Student: A tryptophan sits just before the two active-site cysteines of this target, a thioredoxin from Candidatus Berkelbacteria. The binder is a nanobody, numbered sequentially along its chain.

Target: MNENIELLDFYAEWCGPCQMMKPIIEELEKEIGDKVKITKVNVDENQNLASEYEVMSLPTFIIKKDKQIVDKISGEISKSELMKKLV

Starting binder: EVQLVESGGGLVQAGGFLRLSCELRGSTLSGYSVAWFRQAPGKEREFVAGMAFGTKYAEFVKGRFTISRDNAKSTVYLQMSSLKPEDTAIYFCARFPRNGYMGLARAAEYWGRGTQVTVSS

Predicted structure:
């Protein structure tokens, strides 16, 4: 392993598309959770963190490599497209 | 052009009831998040209640208000009960883009002109 890869998944309980993404993120975690740190962030419980990453829409996925933001994805995304950005 | 039209505000005694309406014109309501905000003189707009897939209420609501929608009429309602003088404010409805974070006023795409609610002691 030559990179620290992190996926931040910003969501809310009232967010319909977030609920649709939930099983996709669970599958991803099972497949690559040993290579990518996946952190789920409830924006209603973590308003400061949501503000820090300028989260204006949900879901929002932030990809960090070696603590640097390399991508910000707003809205639903397919498992295959998200996987491509992580590996 | 999308327009949001609030109505139902007025003067009411403490403990009273009001039902606010927000009609969306020029757009469907389905698939969008809509929220109510309020602004008292000299204060920032603050979130009151919002409706997307689910609902969210500000802590100060404490079960006194209920948000609902009628997609066929493109209308969102705020049923207000047990009103207090502290609820006195201009109430605005706001529509968010698809996936917008409705707890955040600056994420709103469209705003209504507001309806005044005044609660006398």
């Amino acid at each position: 392993m030559n990179e620290n890869i992190e996926l931040l998944d910003f969501y809310a309980e009232w967010c319909g598309p977030c609920q649709m993404m939930k099983p996709i993120i669970e599958e991803l975690e099972k497949e690559i959770g040993d290579k990518v740190k996946i952190t789920k962030v409830n924006v209603d419980e973590n308003q400061n963190l949501a503000s820090e990453y300028e989260v204006m829409s949900l879901p929002t996925f932030i990809i960090k490599k070696d603590k640097q933001i390399v991508d910000k994805i707003s809205g639903e995304i397919s498992k295959s497209e998200l996987m491509k950005k992580l590996v | 052009e999308v327009q949001l039209v609030e109505s139902g505000g007025g003067l009411v005694q403490a403990g009273g009831f009001l039902r606010l309406s927000c009609e969306l014109r020029g757009s469907t309501l389905s698939g969008y998040s809509v929220a109510w905000f309020r602004q008292a003189p000299g204060k920032e707009r603050e979130f009151v209640a919002g409706m997307a897939f689910g609902t969210k209420y500000a802590e100060f609501v404490k079960g006194r208000f209920t948000i609902s929608r009628d997609n066929a009429k493109s209308t969102v309602y705020l049923q207000m009960s047990s009103l207090k003088p502290e609820d006195t404010a201009i109430y605005f409805c706001a529509r968010f883009p698809r996936n917008g974070y409705m707890g955040l006023a600056r994420a709103a795409e469209y705003w209504g002109r507001g309806t005044q609610v005044t609660v006398s002691s």

How do they meet?

Tutor: That tryptophan, Trp14, lies in a target loop contacted by the binder's CDR2 and CDR3. CDR3 also reaches the target loop containing Met56 and Leu58. Every structure and outcome here is computed rather than measured.

Student: Consider p.Phe53Ser with p.Gly103Thr. In CDR2, Phe53 rests against the target's Trp14, Gly16 and Gln19, with a backbone hydrogen bond to Trp14. In CDR3, Gly103 has no lasting contact. Does the pair raise, lower or preserve binding?

Tutor: It raises predicted binding greatly, and this mutant becomes the current lead. Ser53 hydrogen-bonds to the backbone of target Gly16, Thr103 grazes Trp14 and Asp44, and the binder's Tyr101 gains contact with Val55. A small hydroxyl may suit that exposed backbone, but this comparison cannot divide the credit.

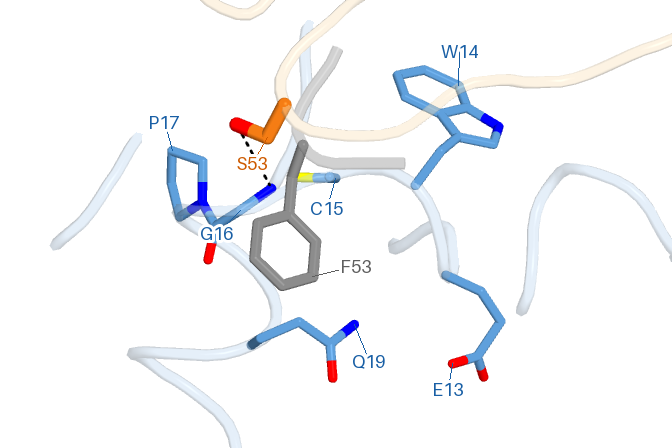
The p.Phe53Ser swap near target Trp14, Gly16 and Gln19, with the old side chain gray, the new one orange and target residues blue. Each close-up shows one of several predicted models, with close polar atoms joined by dashes; some don't hold up in repeat predictions, and the text doesn't count them.

Student: Tyr101 in CDR3 touches the target's Trp14, Val43, Ala50, Val55, Met56 and Leu58, and bonds backbone to backbone with Met56. Following p.Tyr101Leu, how does the binder compare with the current lead?

Tutor: It is predicted to bind better, and takes over as lead. Leu101 keeps the backbone bond and the contacts with Trp14, Met56 and Leu58. It touches less, so perhaps a compact, nonpolar side chain simply fits this greasy patch more comfortably.

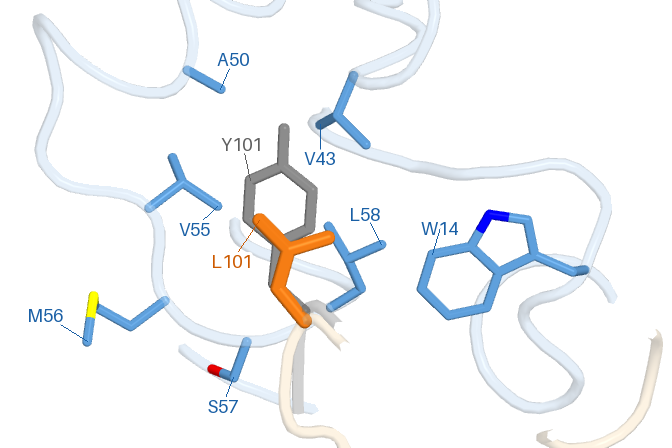
The p.Tyr101Leu swap among target Trp14, Val43, Met56 and Leu58.

Student: Ser53 has its hydrogen bond to the target's Gly16 backbone. Is p.Ser53Arg a gain-of-affinity swap?

Tutor: No, predicted affinity falls sharply. Arg53 leans on Gly16 without that bond, while the binder's Leu104 gains contact with Met56. Arginine is probably too long to place a donor where serine does.

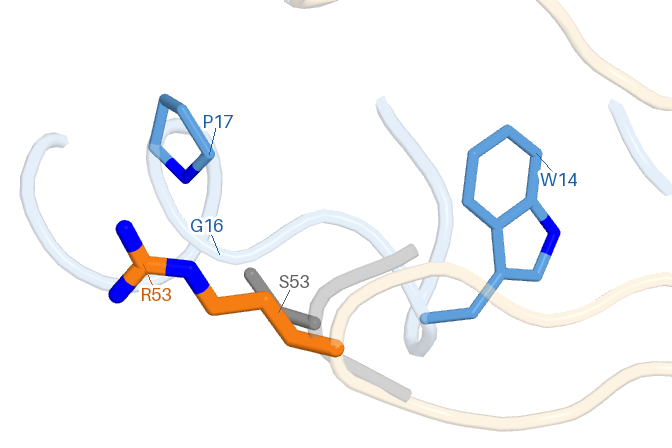
The p.Ser53Arg swap beside target Trp14, Gly16 and Pro17.

Student: If the binder carried p.Ser53Asn and p.Leu101Ile, changing both its Gly16 partner and the leucine against Trp14, Met56 and Leu58, would binding get stronger?

Tutor: No, it is expected to weaken. Asn53 touches Gly16 but lacks the hydrogen bond. Ile101 keeps leucine's contacts and adds Val43, Val55 and Ser57, while binder Thr103 bonds to Asp44 and Leu104 reaches Gln47. More contact is no guarantee, then, though either swap could be responsible.

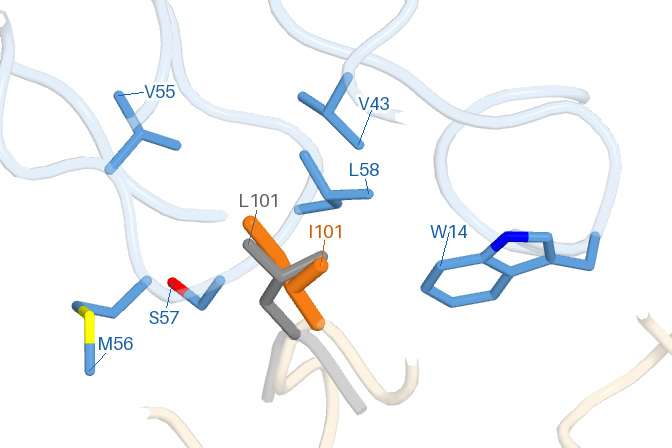
The p.Leu101Ile swap among target Trp14, Val43, Val55, Met56 and Leu58.

Student: Gly100 in CDR3 only brushes the target's Trp14, Met56 and Ser57. What does p.Gly100His do to binding?

Tutor: It lowers predicted binding severely, and no reliable bound arrangement emerges. There may be no room for a ring, or the loop may need backbone angles that glycine adopts most easily.

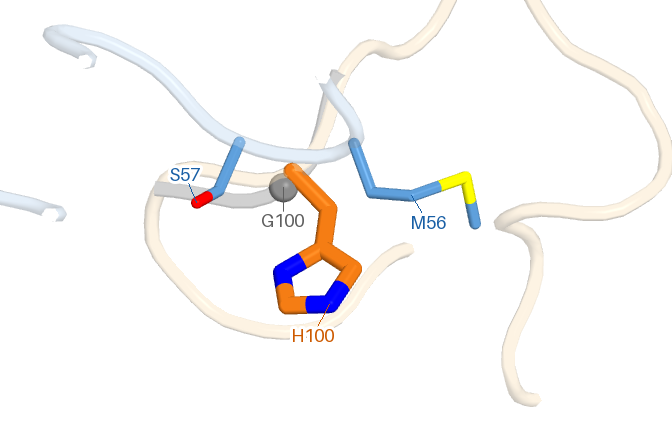
The p.Gly100His swap near target Met56 and Ser57.

Student: In CDR3, Thr103 grazes the target's Trp14 and Asp44, and Ala107 grazes Met56. After p.Thr103Ile and p.Ala107Glu, how does the mutant compare?

Tutor: It is predicted to bind far worse, with a placement too uncertain to read contacts from. Losing a hydroxyl near Asp44 could hurt, as could putting a charge beside Met56. The two effects cannot be separated here.

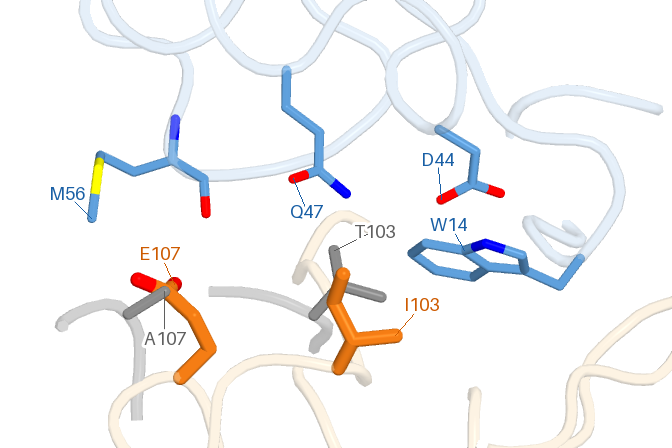
The p.Thr103Ile and p.Ala107Glu swaps with target Trp14, Asp44, Gln47 and Met56.

Student: Take Thr103 alone, lightly touching Trp14 and Asp44. Does p.Thr103Asp gain affinity?

Tutor: No, predicted affinity drops steeply, and the complex has no dependable geometry. A plausible cause is repulsion between the new carboxylate and the target's Asp44.

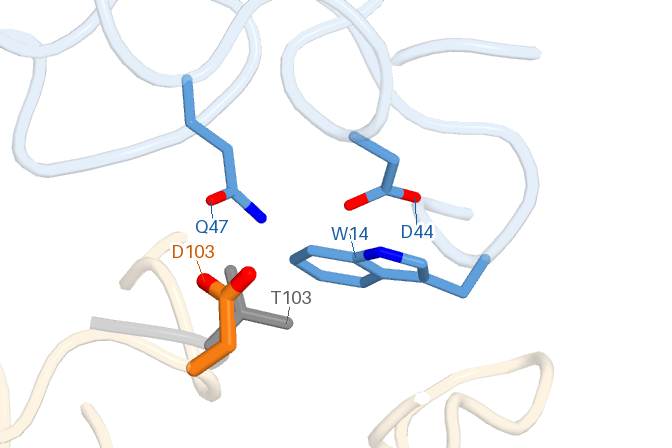
The p.Thr103Asp swap near target Trp14, Asp44 and Gln47.

Student: Gly54 in CDR2 makes a backbone-to-backbone hydrogen bond with target Trp14. Would p.Gly54Asp strengthen binding?

Tutor: No, predicted binding stays about the same, so the lead keeps glycine. Asp54 retains the bond and adds some contact with Trp14. The useful interaction seems to belong to the main chain.

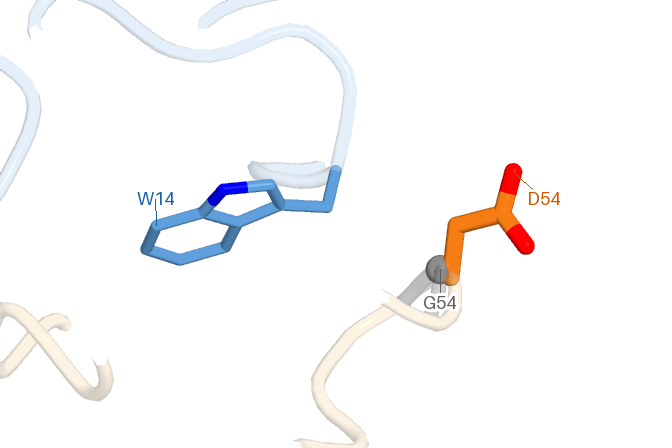
The p.Gly54Asp swap beside target Trp14.

Student: Consider p.Leu101Pro. The leucine lies against the target's Trp14, Met56 and Leu58, with its backbone bonded to Met56. Does binding rise, fall or hold?

Tutor: It falls a long way in the prediction, leaving no trustworthy binding mode. Proline lacks a backbone NH and restricts the loop, which could disrupt the pairing with Met56. It also has less reach into the nonpolar patch.

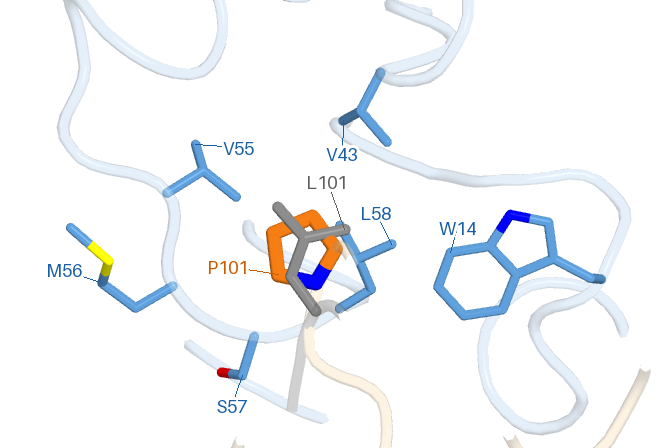
The p.Leu101Pro swap among target Trp14, Val43, Met56 and Leu58.

Student: Leu104 in CDR3 just skims the target's Val55 and Met56. How does p.Leu104Ala compare with the current lead?

Tutor: It is predicted to bind better and becomes the lead, joining Ser53, Leu101 and Thr103. Ala104 has no persistent target contact. However, binder Leu101 now reaches Val43 and Val55, and Thr103 settles against Trp14, while Arg106 leaves Met56. Trimming a bulky neighbour may let the loop seat more closely.

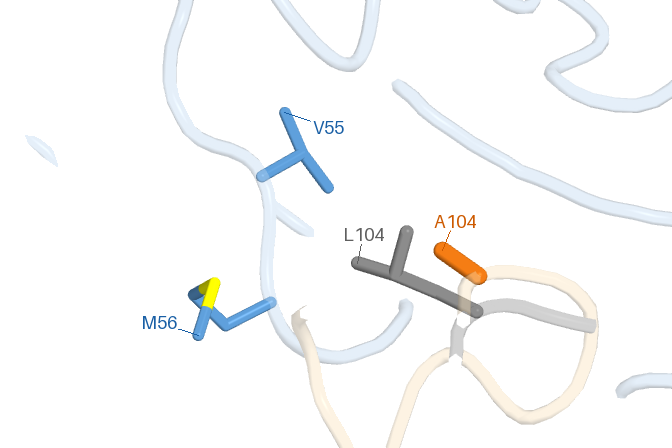
The p.Leu104Ala swap near target Val55 and Met56.

Student: Back to Gly54 and its backbone bond with target Trp14. Is p.Gly54Leu a gain in affinity?

Tutor: No, computed affinity is essentially unchanged, and glycine stays. Leu54 keeps the bond and touches Trp14, as aspartate does. Similar results from such different side chains suggest a tolerant position.

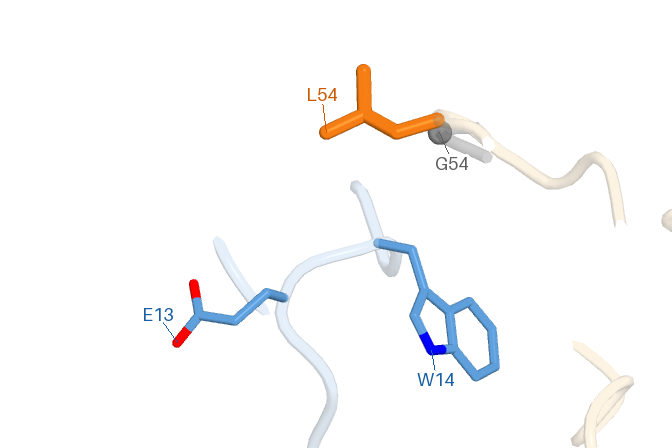
The p.Gly54Leu swap beside target Glu13 and Trp14.

Student: Ala52 in CDR2 sits against target Trp14. With p.Ala52Ser, would binding get stronger?

Tutor: No, it is expected to stay about level, so alanine remains. Ser52 makes the same contact. Both residues are small, and the hydroxyl apparently adds nothing useful.

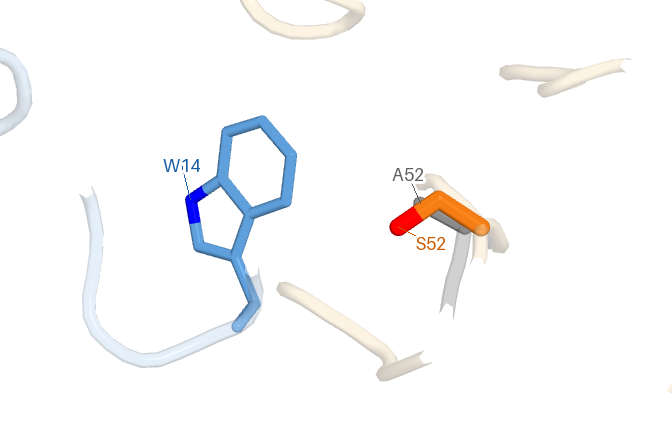
The p.Ala52Ser swap beside target Trp14.

Student: Asn99 in CDR3 bonds backbone to backbone with target Leu58. Does p.Asn99Gln raise, lower or preserve binding?

Tutor: It lowers predicted binding. Gln99 keeps that bond, and binder Arg106 regains contact with Met56, so the contacts do not explain the loss.

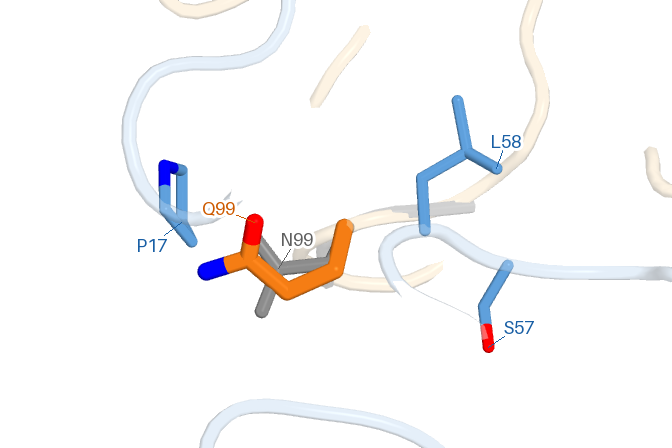
The p.Asn99Gln swap near target Pro17, Ser57 and Leu58.

Student: In the current lead, Ala107 rests on target Met56. How does the binder fare following p.Ala107Leu?

Tutor: Far worse, by prediction. Leu107 still touches Met56, but binder Leu101 loses its packing against Val55 and Met56, and Thr103 loses Trp14. The extra bulk probably props CDR3 away from the surface.

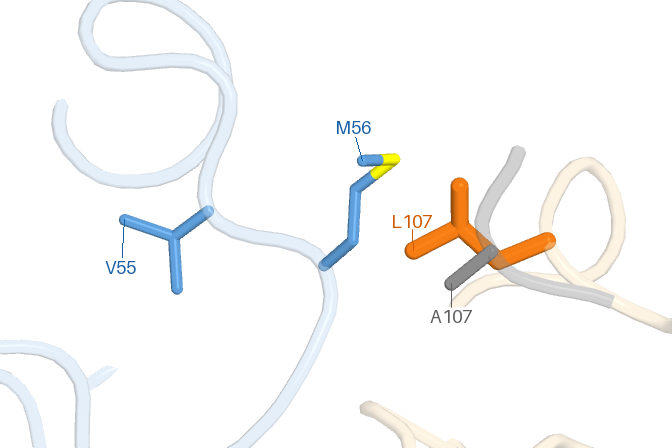
The p.Ala107Leu swap near target Val55 and Met56.

Student: The binder's Lys56, in CDR2, lies against target Trp14 and Asp44 and forms a salt bridge with Asp44. Does p.Lys56Leu improve affinity?

Tutor: No, it greatly reduces predicted affinity. Leu56 touches Trp14 but cannot make the salt bridge. Binder Gly54 also loses its bond to Trp14 and Thr103 its contact there, although Arg106 picks up Met56. The charge pair likely helps hold the binder around the tryptophan.

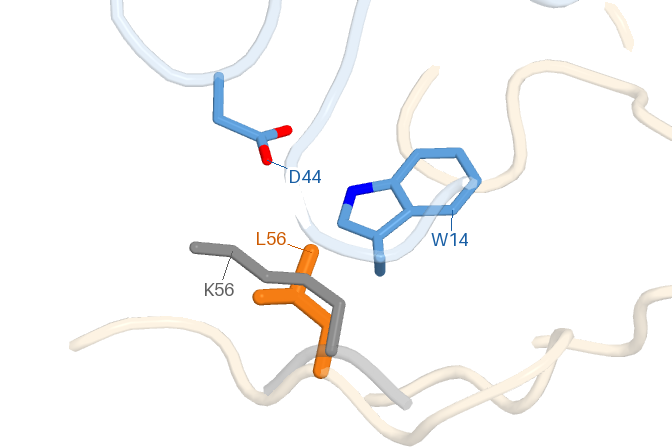
The p.Lys56Leu swap beside target Trp14 and Asp44.

Student: Thr55 in CDR2 has only a glancing contact with target Trp14. Would p.Thr55Met make binding stronger?

Tutor: No, modelled binding is about the same, and threonine stays. Met55 is just as marginal a contact, so this side chain probably points mostly away from the target.

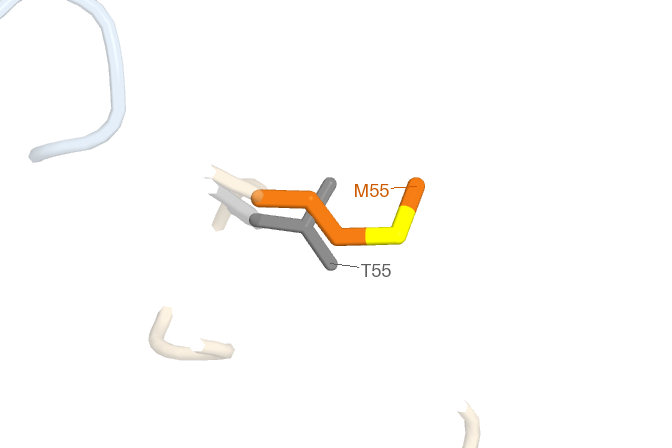
The p.Thr55Met swap, with no target residue close enough to be drawn.

Student: Consider p.Ser53His with p.Leu101Asn. Ser53 bonds to the target's Gly16, while Leu101 contacts Trp14, Val43, Val55, Met56 and Leu58 and pairs with the Met56 backbone. Which way does binding go?

Tutor: Predicted binding goes far down, and no convincing complex forms in the model. Histidine may be too large beside Gly16, and asparagine too polar for the hydrophobic patch, but neither is isolated here.

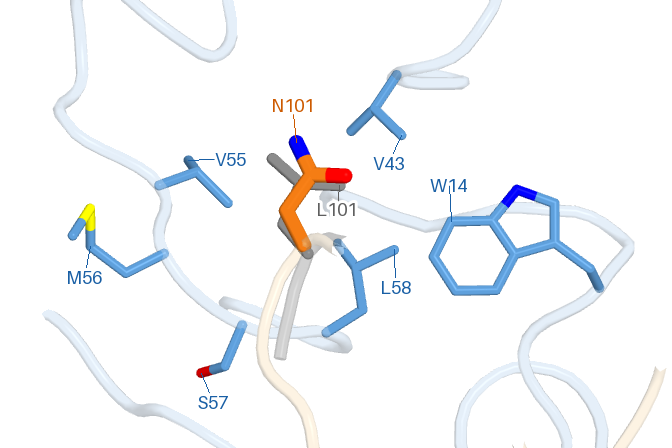
The p.Leu101Asn swap, laid onto the earlier design's pose, among target Trp14, Val43, Val55, Met56 and Leu58.

Student: Now p.Ser53Phe restores the starting residue in place of the serine bonded to target Gly16. How does that compare with the current lead?

Tutor: It is predicted to bind much worse. Phe53 lies against Trp14, Cys15 and Gly16 without the hydrogen bond, and binder Arg106 touches Met56. Since Thr103 is still present, this isolates the value of serine and suggests it contributed to the first mutant's gain.

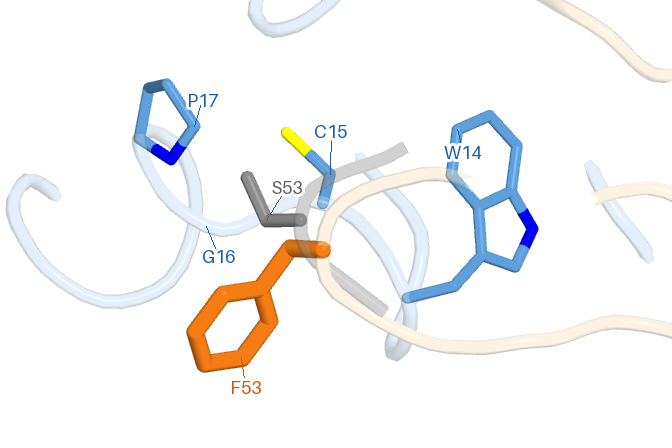
The p.Ser53Phe swap beside target Trp14, Cys15, Gly16 and Pro17.

Student: Gly100 makes only faint contact with the target's Trp14, Met56 and Ser57. Is p.Gly100Leu a gain-of-affinity swap?

Tutor: No, predicted affinity falls heavily, and the binder's placement becomes unreliable. Leucine fares like histidine, which points to limited space or backbone shape more than polarity.

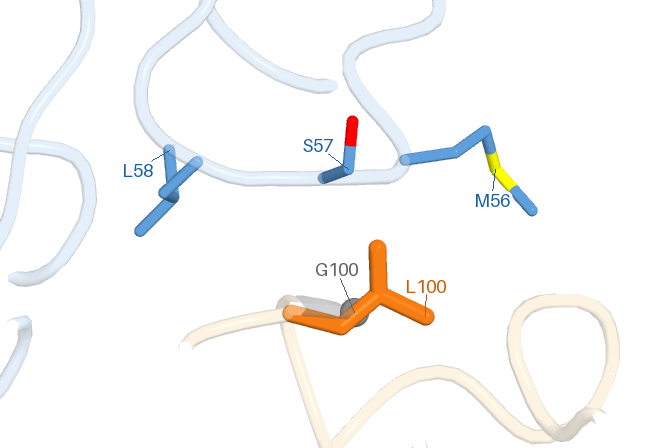
The p.Gly100Leu swap near target Met56, Ser57 and Leu58.

Student: Which design comes out best overall?

Tutor: The one carrying p.Phe53Ser, p.Tyr101Leu, p.Gly103Thr and p.Leu104Ala. It is predicted to bind far better than the start, with a confidently modelled interface.

Final binder: EVQLVESGGGLVQAGGFLRLSCELRGSTLSGYSVAWFRQAPGKEREFVAGMASGTKYAEFVKGRFTISRDNAKSTVYLQMSSLKPEDTAIYFCARFPRNGLMTAARAAEYWGRGTQVTVSS

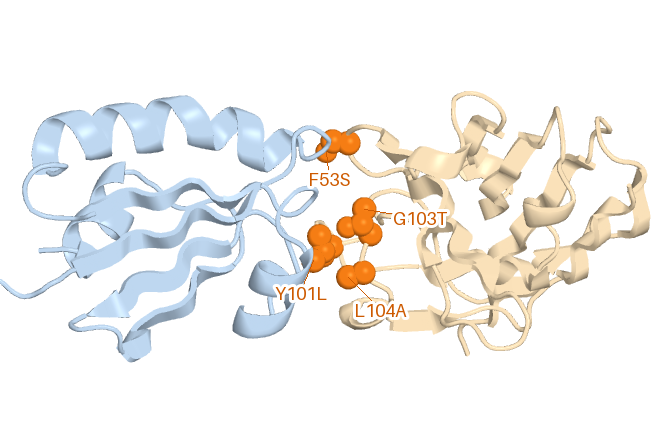
The whole final complex, with the target pale blue, the binder pale orange and side chains that differ from the start as orange spheres.

Student: So what does this target want from a binder?

Tutor: The predictions favor surrounding its Trp14, here with the binder's Ala52, Lys56, Leu101, Met102 and Thr103. Binder position 101 does best with leucine, filling the nonpolar patch of target Trp14, Val43, Val55, Met56 and Leu58. Position 53 favors serine for its bond to the Gly16 backbone, and position 56 favors lysine opposite Asp44.

Main-chain hydrogen bonds complete the frame, from binder positions 54, 99 and 101 to target Trp14, Leu58 and Met56 respectively. Binder Arg106 also touches Ser51 and bonds to the Val55 backbone, though no swap tests it or Met102.

Elsewhere in the binder, the predictions favor glycine at 100, alanine at 104 and 107, and asparagine over glutamine at 99. Positions 54 and 55 tolerate the swaps tried, and 52 accepts serine, all without gain. They argue against bulk at 53, 100 or 107, proline at 101, a negative charge at 103, and giving up the salt bridge to the target's Asp44.